Q: The target is the Ig-like V-type domain of human Nectin-4.

Its sequence: GELETSDVVTVVLGQDAKLPCFYRGDSGEQVGQVAWARVDAGEGAQELALLHSKYGLHVSPAYEGRVEQPPPPRNPLDGSVLLRNAVQADEGEYECRVSTFPAGSFQARLRLR

The starting minibinder: GKGIPSEEEKREVREALEWFAEVYVRELEAGITPVSVSLFLTHVSENTNYTLRELYEILEELIERVKRRRAQ

Predicted structure:
């Protein structure tokens, strides 16, 4: 399996940024969870959100009100999220971490500017 | 307050925790930053009849079991 994403996402300040992450895998694989984190150099990763296949979206307190899934209909392989109301401080590197059934792990990074 | 989990909920939570434990240990061994235990368990607790304390106790045991199995 592999993740489809963009190397760079460009957003106008104050608008929503789509952070793409789509899982492409073999027949029988299912996405179990998708975690989004900032991975800027010199800082530890800070998780924005966790999308769980059964329990849905949980947004970390630091990003409360700012992370959403794209509108329905939703594809279970699509781990993309919207980061609402982008500010300059959001510029940086982000990682999509996808864990699949039975037991795959995949990561992709993108830069938000 | 939390109610008593049904047998179906117990099975589903066990499966979710077992899967998370496998992935968590594998990612640590591979040098990949795993999903935070706190974030995951808080999310599970909010969607089930399990308390956070119950989930931590179960997951800690499951993680230890996975580590032993993978060590040989």
């Amino acid at each position: 399996g592999e993740l489809e994403t963009s190397d760079v996402v460009t957003v106008v300040l104050g608008q929503d940024a789509k952070l793409p992450c789509f899982y492409r895998g073999d027949s029988g694989e299912q996405v179990g969870q998708v975690a989004w984190a900032r991975v800027d150099a010199g800082e530890g990763a800070q998780e924005l959100a966790l999308l769980h296949s059964k329990y849905g979206l949980h947004v970390s307190p630091a990003y409360e009100g700012r992370v959403e899934q794209p509108p329905p209909p939703r594809n279970p392989l699509d781990g993309s999220v919207l980061l609402r109301n982008a500010v300059q401080a959001d510029e940086g590197e982000y990682e999509c971490r996808v864990s699949t059934f039975p037991a795959g792990s995949f990561q992709a990074r993108l830069r938000l500017r | 307050g939390k109610g008593i989990p049904s047998e179906e909920e117990k099975r589903e939570v066990r499966e979710a925790l077992e899967w998370f434990a496998e992935v968590y240990v594998r990612e640590l061994e591979a040098g990949i930053t795993p999903v935070s235990v706190s974030l995951f368990l808080t999310h599970v607790s909010e969607n089930t009849n399990y308390t956070l304390r119950e989930l931590y106790e179960i997951l800690e045991e499951l993680i230890e079991r996975v580590k032993r199995r993978r060590a040989q």

A: Every structure described here, and every gain, loss or lack of change in binding, is computed rather than measured.

Q: What does E12W+T33Y do to the binder?

A: This mutant is predicted to bind more weakly. In the starting binder, Glu12 on helix 1 forms a salt bridge with target Lys54, and Thr33 in the loop rests against target Arg97. Tryptophan cannot keep that charge pairing, which may contribute. However, the mutant cannot be placed reliably on the target, so its contacts are unknown, and neither mutation can be singled out. The starting design remains the parent sequence.

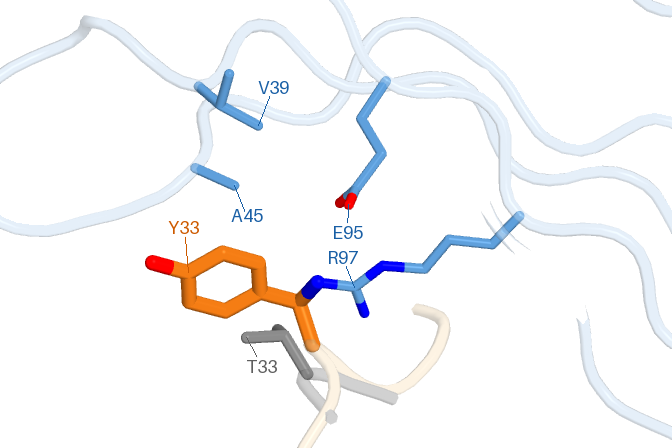
T33Y is shown near target Ala45, Glu95 and Arg97, with the old side chain in gray, the new one in orange and target residues in blue. In every panel, a dashed line is a polar contact in that particular model; the discussion ignores those that don't recur across predictions.

Q: How about T33K+L39F+H43G?

A: It is predicted to bind far more tightly and becomes the parent sequence. On binder helix 2, Leu39 lies against target Glu47, Leu50 and His58; Phe39 keeps these and also reaches Ala49, Val59 and Ser60. Binder His43 packs against target Tyr55 and His58 and hydrogen-bonds to the backbone of Tyr55 and Gly56, whereas Gly43 only grazes His58. Binder Lys33 trades threonine's packing on target Arg97 for faint contact with it and Ala45. The aromatic ring plausibly covers the target's strands better, but the three mutations share the credit.

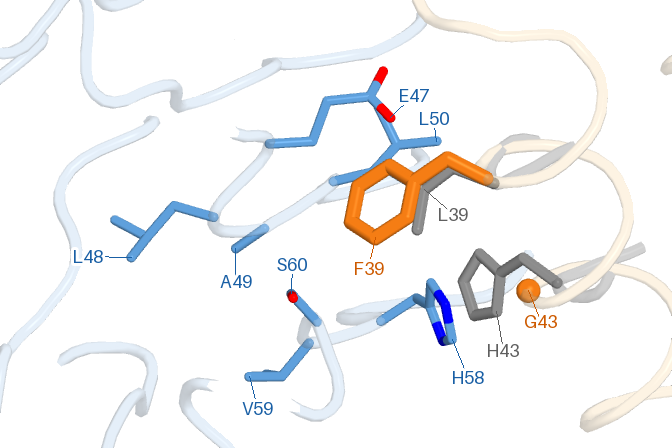
L39F and H43G are shown with target Glu47, Ala49, Leu50, His58, Val59 and Ser60.

Q: What happens with T42S?

A: Slightly tighter binding is predicted, so Ser42 joins the parent sequence. Threonine and serine both sit against target His58 from this helix 2 position. Serine keeps the hydroxyl and sheds a methyl group, perhaps easing the fit, although the contacts offer no clear explanation.

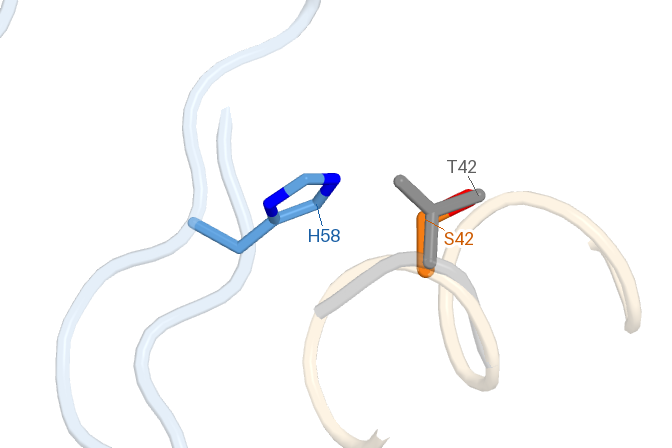
T42S is shown beside target His58.

Q: And F39L+E46K?

A: This pair is predicted to bind far more weakly and is dropped. Binder Leu39 retains most of the phenylalanine's partners but loses target Val59. Further along helix 2, Glu46 hydrogen-bonds to target His58, which Lys46 hardly reaches. The backbone hydrogen bond from binder Ser36 to target Glu47 also disappears. From this mutant alone, either mutation could be responsible.

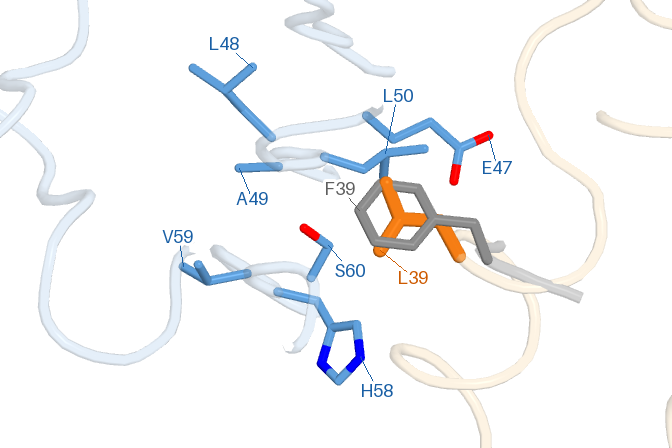
F39L is shown among target Glu47, Ala49, Leu50, His58, Val59 and Ser60.

Q: What does V44W give?

A: Much weaker predicted binding, so the parent sequence keeps Val44. That helix 2 valine leans on target Tyr55, and tryptophan extends to His52 and Lys54 as well. Meanwhile, binder Glu12 stops packing against target Lys54, and target Tyr55 loses its backbone hydrogen bond with binder Asn47 and its contact with binder Thr48. The bulky ring seems to gain contacts at its neighbours' expense.

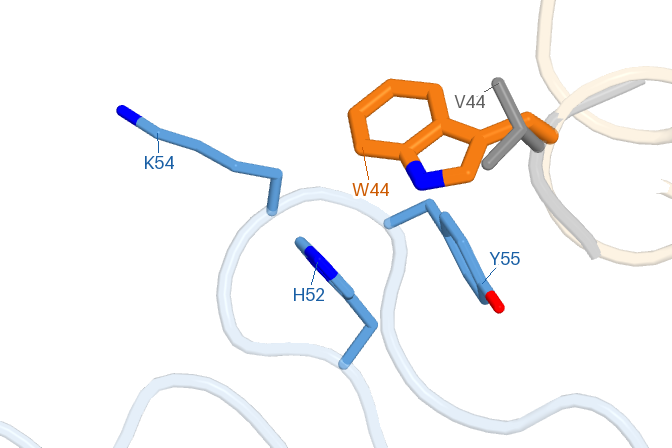
V44W is shown with target His52, Lys54 and Tyr55.

Q: What about E46K by itself?

A: It is predicted to bind about as tightly as the parent sequence, which stays as it is. The hydrogen bond from binder Glu46 to target His58 again gives way to a glancing contact, so it appears dispensable. That points to F39L as the main cause of the large loss with F39L+E46K.

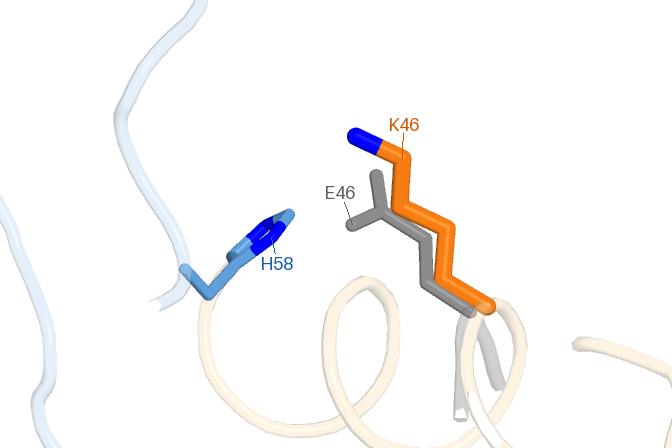
E46K is shown next to target His58.

Q: How does F20M+K33P fare?

A: The mutant is predicted to bind far more weakly and is set aside. Binder position 20, on helix 1, only brushes target Gln33 with either side chain, and Pro33 keeps the backbone hydrogen bond that Lys33 now makes to target Arg97. Elsewhere, binder Trp19 loses target Phe101, and binder Arg26 loses its hydrogen bond to the target's Ala103 backbone. Helix 1 may shift, but contacts at the mutated sites do not explain the drop.

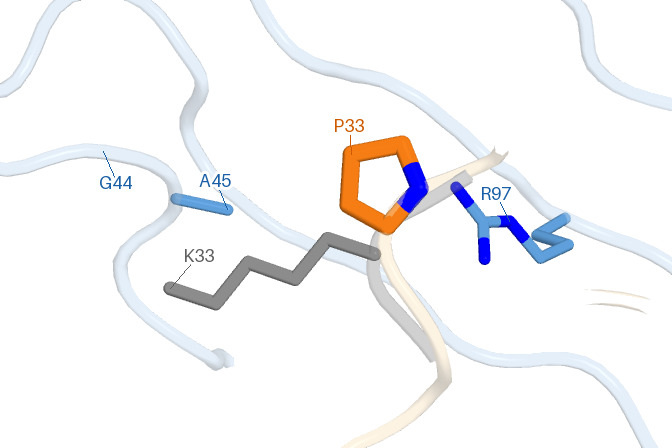
K33P is shown with target Gly44, Ala45 and Arg97.

Q: And K33P+E46K?

A: Predicted binding is essentially unchanged, and neither mutation is kept. Binder Pro33 preserves the backbone bond to target Arg97, while binder Lys46 lies against target His58 in place of glutamate's hydrogen bond. Since proline is tolerated here, the previous loss probably involves F20M, alone or in combination.

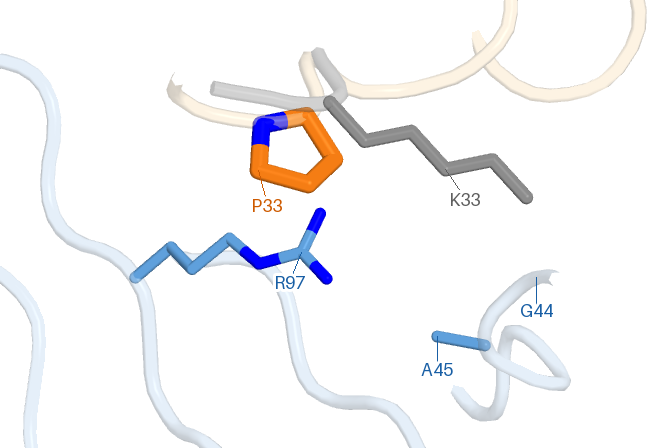
K33P is shown near target Gly44, Ala45 and Arg97.

Q: What is the effect of W19G?

A: The mutant is predicted to bind about equally well. On binder helix 1, Trp19 covers target Gly32, Gln33, Ser99 and Phe101 and hydrogen-bonds to the Pro102 backbone; glycine leaves only a slight touch on Phe101. New contacts may compensate, as binder Val13 and Ala16 meet target Tyr55 and binder Val23 meets target Ser99. A residue with a broad footprint need not be essential. With no gain, Trp19 stays.

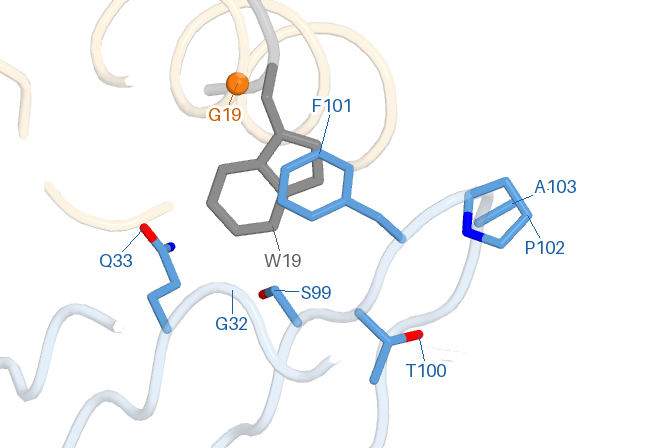
W19G is shown with target Gly32, Gln33, Ser99, Phe101 and Pro102.

Q: What comes of F40A+G43A?

A: Binding is predicted to be far weaker, and the parent sequence stands. On binder helix 2, Phe40 rests on target Leu50, which Ala40 scarcely reaches, while Ala43 sits more fully against target His58 than glycine does. Binder Val35 also loses target Leu50, and binder Phe39 loses target Val59. Removing a large hydrophobic side chain is a plausible cause, though this pair does not separate the two mutations.

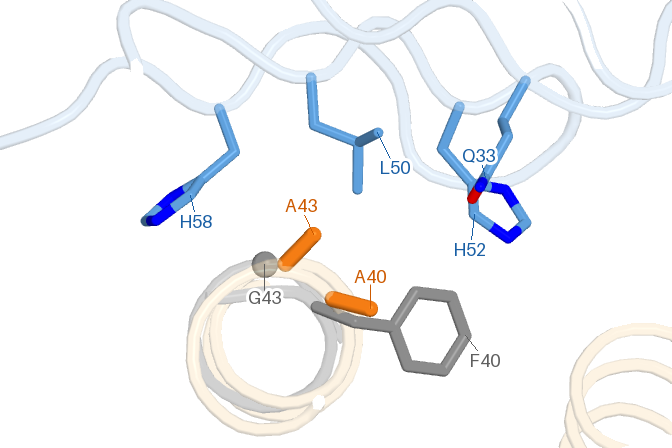
F40A and G43A are shown with target Gln33, Leu50, His52 and His58.

Q: And R26S?

A: It is predicted to bind slightly more weakly, so Arg26 is retained. From binder helix 1, arginine lies against target Ala103 and hydrogen-bonds to its backbone. Serine makes no lasting contact, probably because it is too short to reach that target loop.

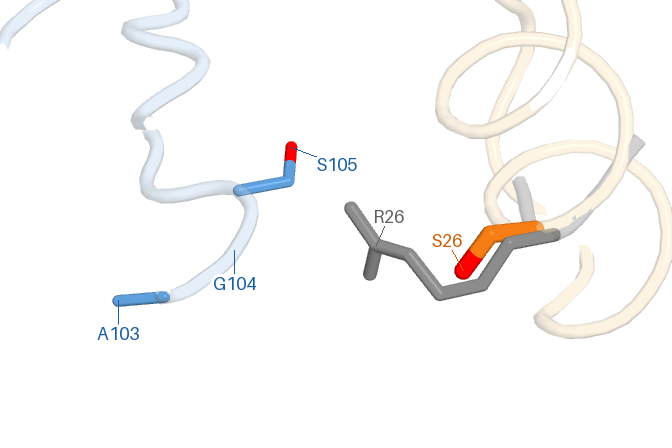
R26S is shown with target Ala103, Gly104 and Ser105.

Q: What about the reversal K33T?

A: There is no appreciable change in predicted binding, and Lys33 stays. Either binder residue bonds to target Arg97 through its own backbone, which may be why the side chain matters little here. The earlier gain from T33K+L39F+H43G therefore probably comes from helix 2.

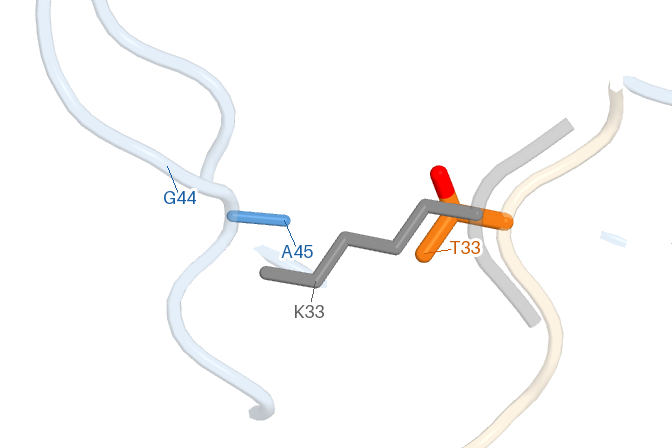
K33T is shown beside target Gly44 and Ala45.

Q: How does F20Q+K33N+E46H compare?

A: It is predicted to bind much like the parent sequence and is not carried forward. Binder Gln20 skims target Gln33 as phenylalanine does, binder Asn33 keeps the backbone bond to target Arg97, and binder His46 gives up the bond to target His58 with no stable replacement. Position 20 apparently does not require an aromatic ring, so the loss with F20M+K33P remains unexplained.

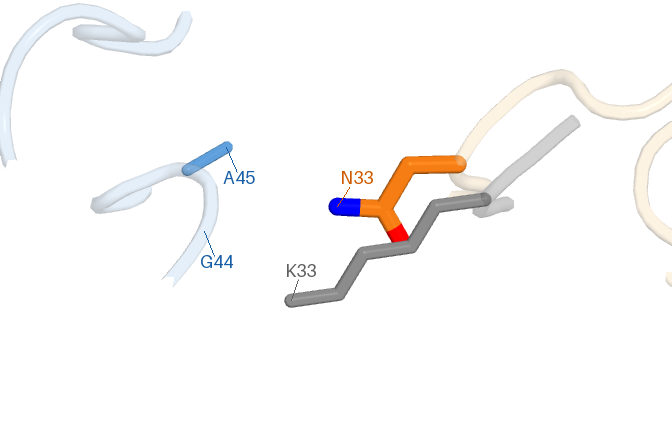
K33N is shown near target Gly44 and Ala45.

Q: What does E12Q+W19D do?

A: Weaker binding is predicted, and both mutations are discarded. Binder Gln12 loses glutamate's salt bridge to target Lys54 and just grazes Tyr55. Binder Asp19 forms its own bridge to that lysine and still meets target Phe101, but lacks tryptophan's other contacts. Since glycine is tolerated at 19, lost bulk alone is an unlikely cause. The cost may lie in removing the charge at 12 or in placing one beside the target's nonpolar Phe101.

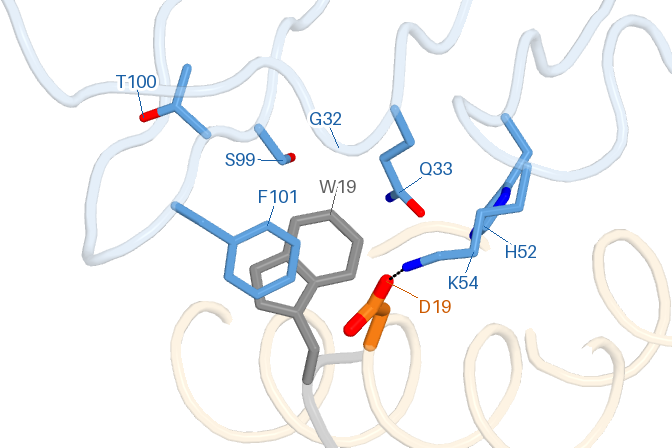
W19D is shown among target Gly32, Gln33, Lys54, Ser99 and Phe101.

Q: And P34D?

A: This mutant is predicted to bind far more weakly, so Pro34 remains. That binder loop residue has only marginal contact with target Arg97, and no dependable bound arrangement emerges for the mutant, so contacts cannot explain the result. Proline restricts the backbone and may hold the loop in a shape that suits the target.

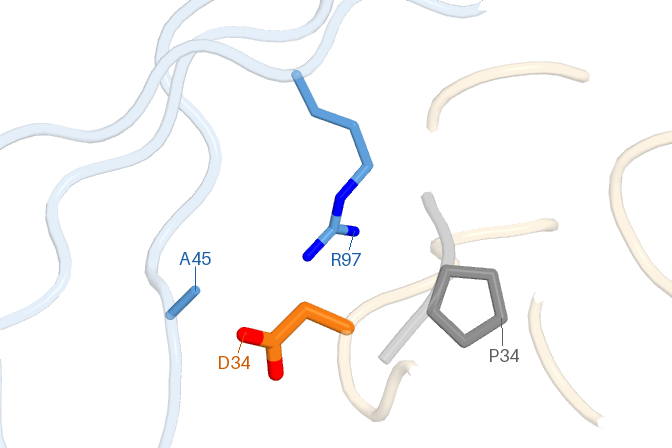
P34D is shown with target Ala45 and Arg97.

Q: What happens with G43A+E46K?

A: It is predicted to bind slightly more tightly and becomes the parent sequence. Binder Ala43 sets a methyl group against target His58, which glycine hardly touches, while binder Lys46 gives up glutamate's hydrogen bond to it. E46K alone is neutral, so alanine is the likelier source of the gain. This also implicates F40A in the loss with F40A+G43A. Yet binder Val35 and Phe40 both lose their packing on target Leu50 here, so Phe40 may matter for another reason, such as supporting the binder's fold.

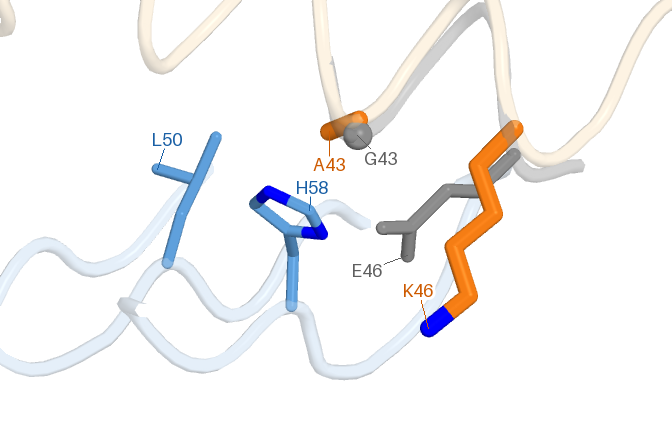
G43A and E46K are shown with target Leu50 and His58.

Q: How about I32L+N47V+R65E?

A: Predicted binding stays about level, and the parent sequence is unchanged. In the binder loop, Ile32 packs against target Gln107, whereas leucine only brushes it, Arg97 and Ser105. On binder helix 2, Val47 still lies against target Tyr55 but cannot make asparagine's hydrogen bond to its backbone. Binder position 65, on helix 3, has no persistent target contact either way. A new salt bridge between binder Glu27 and target Arg97 may help offset the losses.

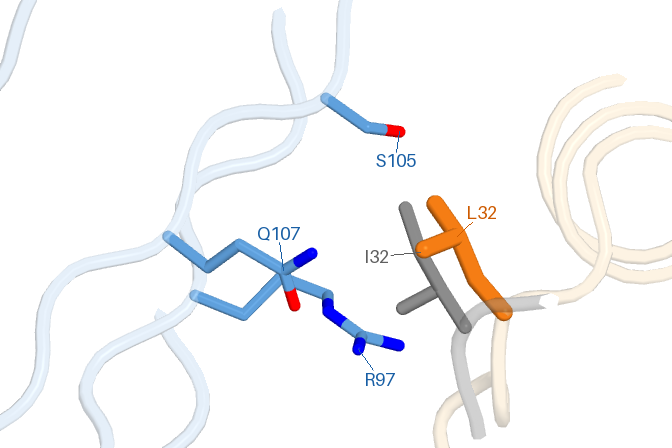
I32L is shown with target Arg97, Ser105 and Gln107.

Q: Which design comes out best overall?

A: The one carrying T33K+L39F+T42S+H43A+E46K relative to the start. It is predicted to bind far more tightly than the starting design, and its interface is modelled with confidence.

Its sequence: GKGIPSEEEKREVREALEWFAEVYVRELEAGIKPVSVSFFLSAVSKNTNYTLRELYEILEELIERVKRRRAQ

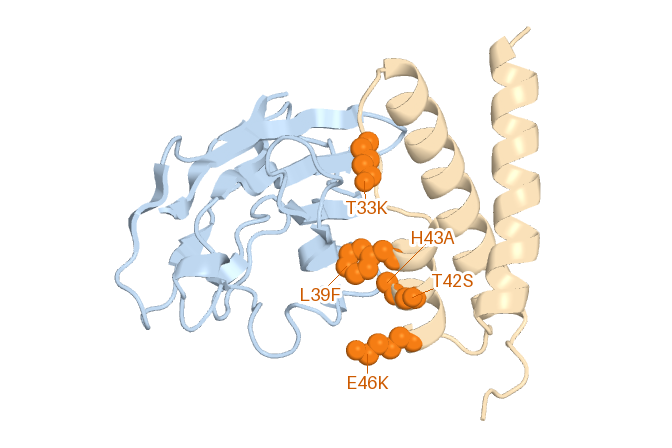
The final complex is shown with the target in pale blue, the binder in pale orange and the side chains that differ from the start as orange spheres.

Q: So what does this target want from a binder?

A: The predictions favor a helix 2 that fits closely against the target's strands around Leu50 and His58. The clearest preference is for aromatic Phe39, which spans target residues from Glu47 to Ser60. Small side chains, binder Ser42 and Ala43, are modestly favored against target His58, while binder Val44, Asn47 and Thr48 gather around target Tyr55. On helix 1, long Arg26 helps a little at target Ala103, and acidic Glu12 seems worth keeping opposite target Lys54, though it is never changed alone. Binder Pro34 and probably Phe40 are also favored, perhaps for structural reasons.

There is more freedom at binder positions 33 and 46, and Trp19 can give way to glycine. The predictions argue against tryptophan at 44, aspartate at 34 and smaller side chains at 39 or 40, as well as the pairs E12W+T33Y, E12Q+W19D and F20M+K33P.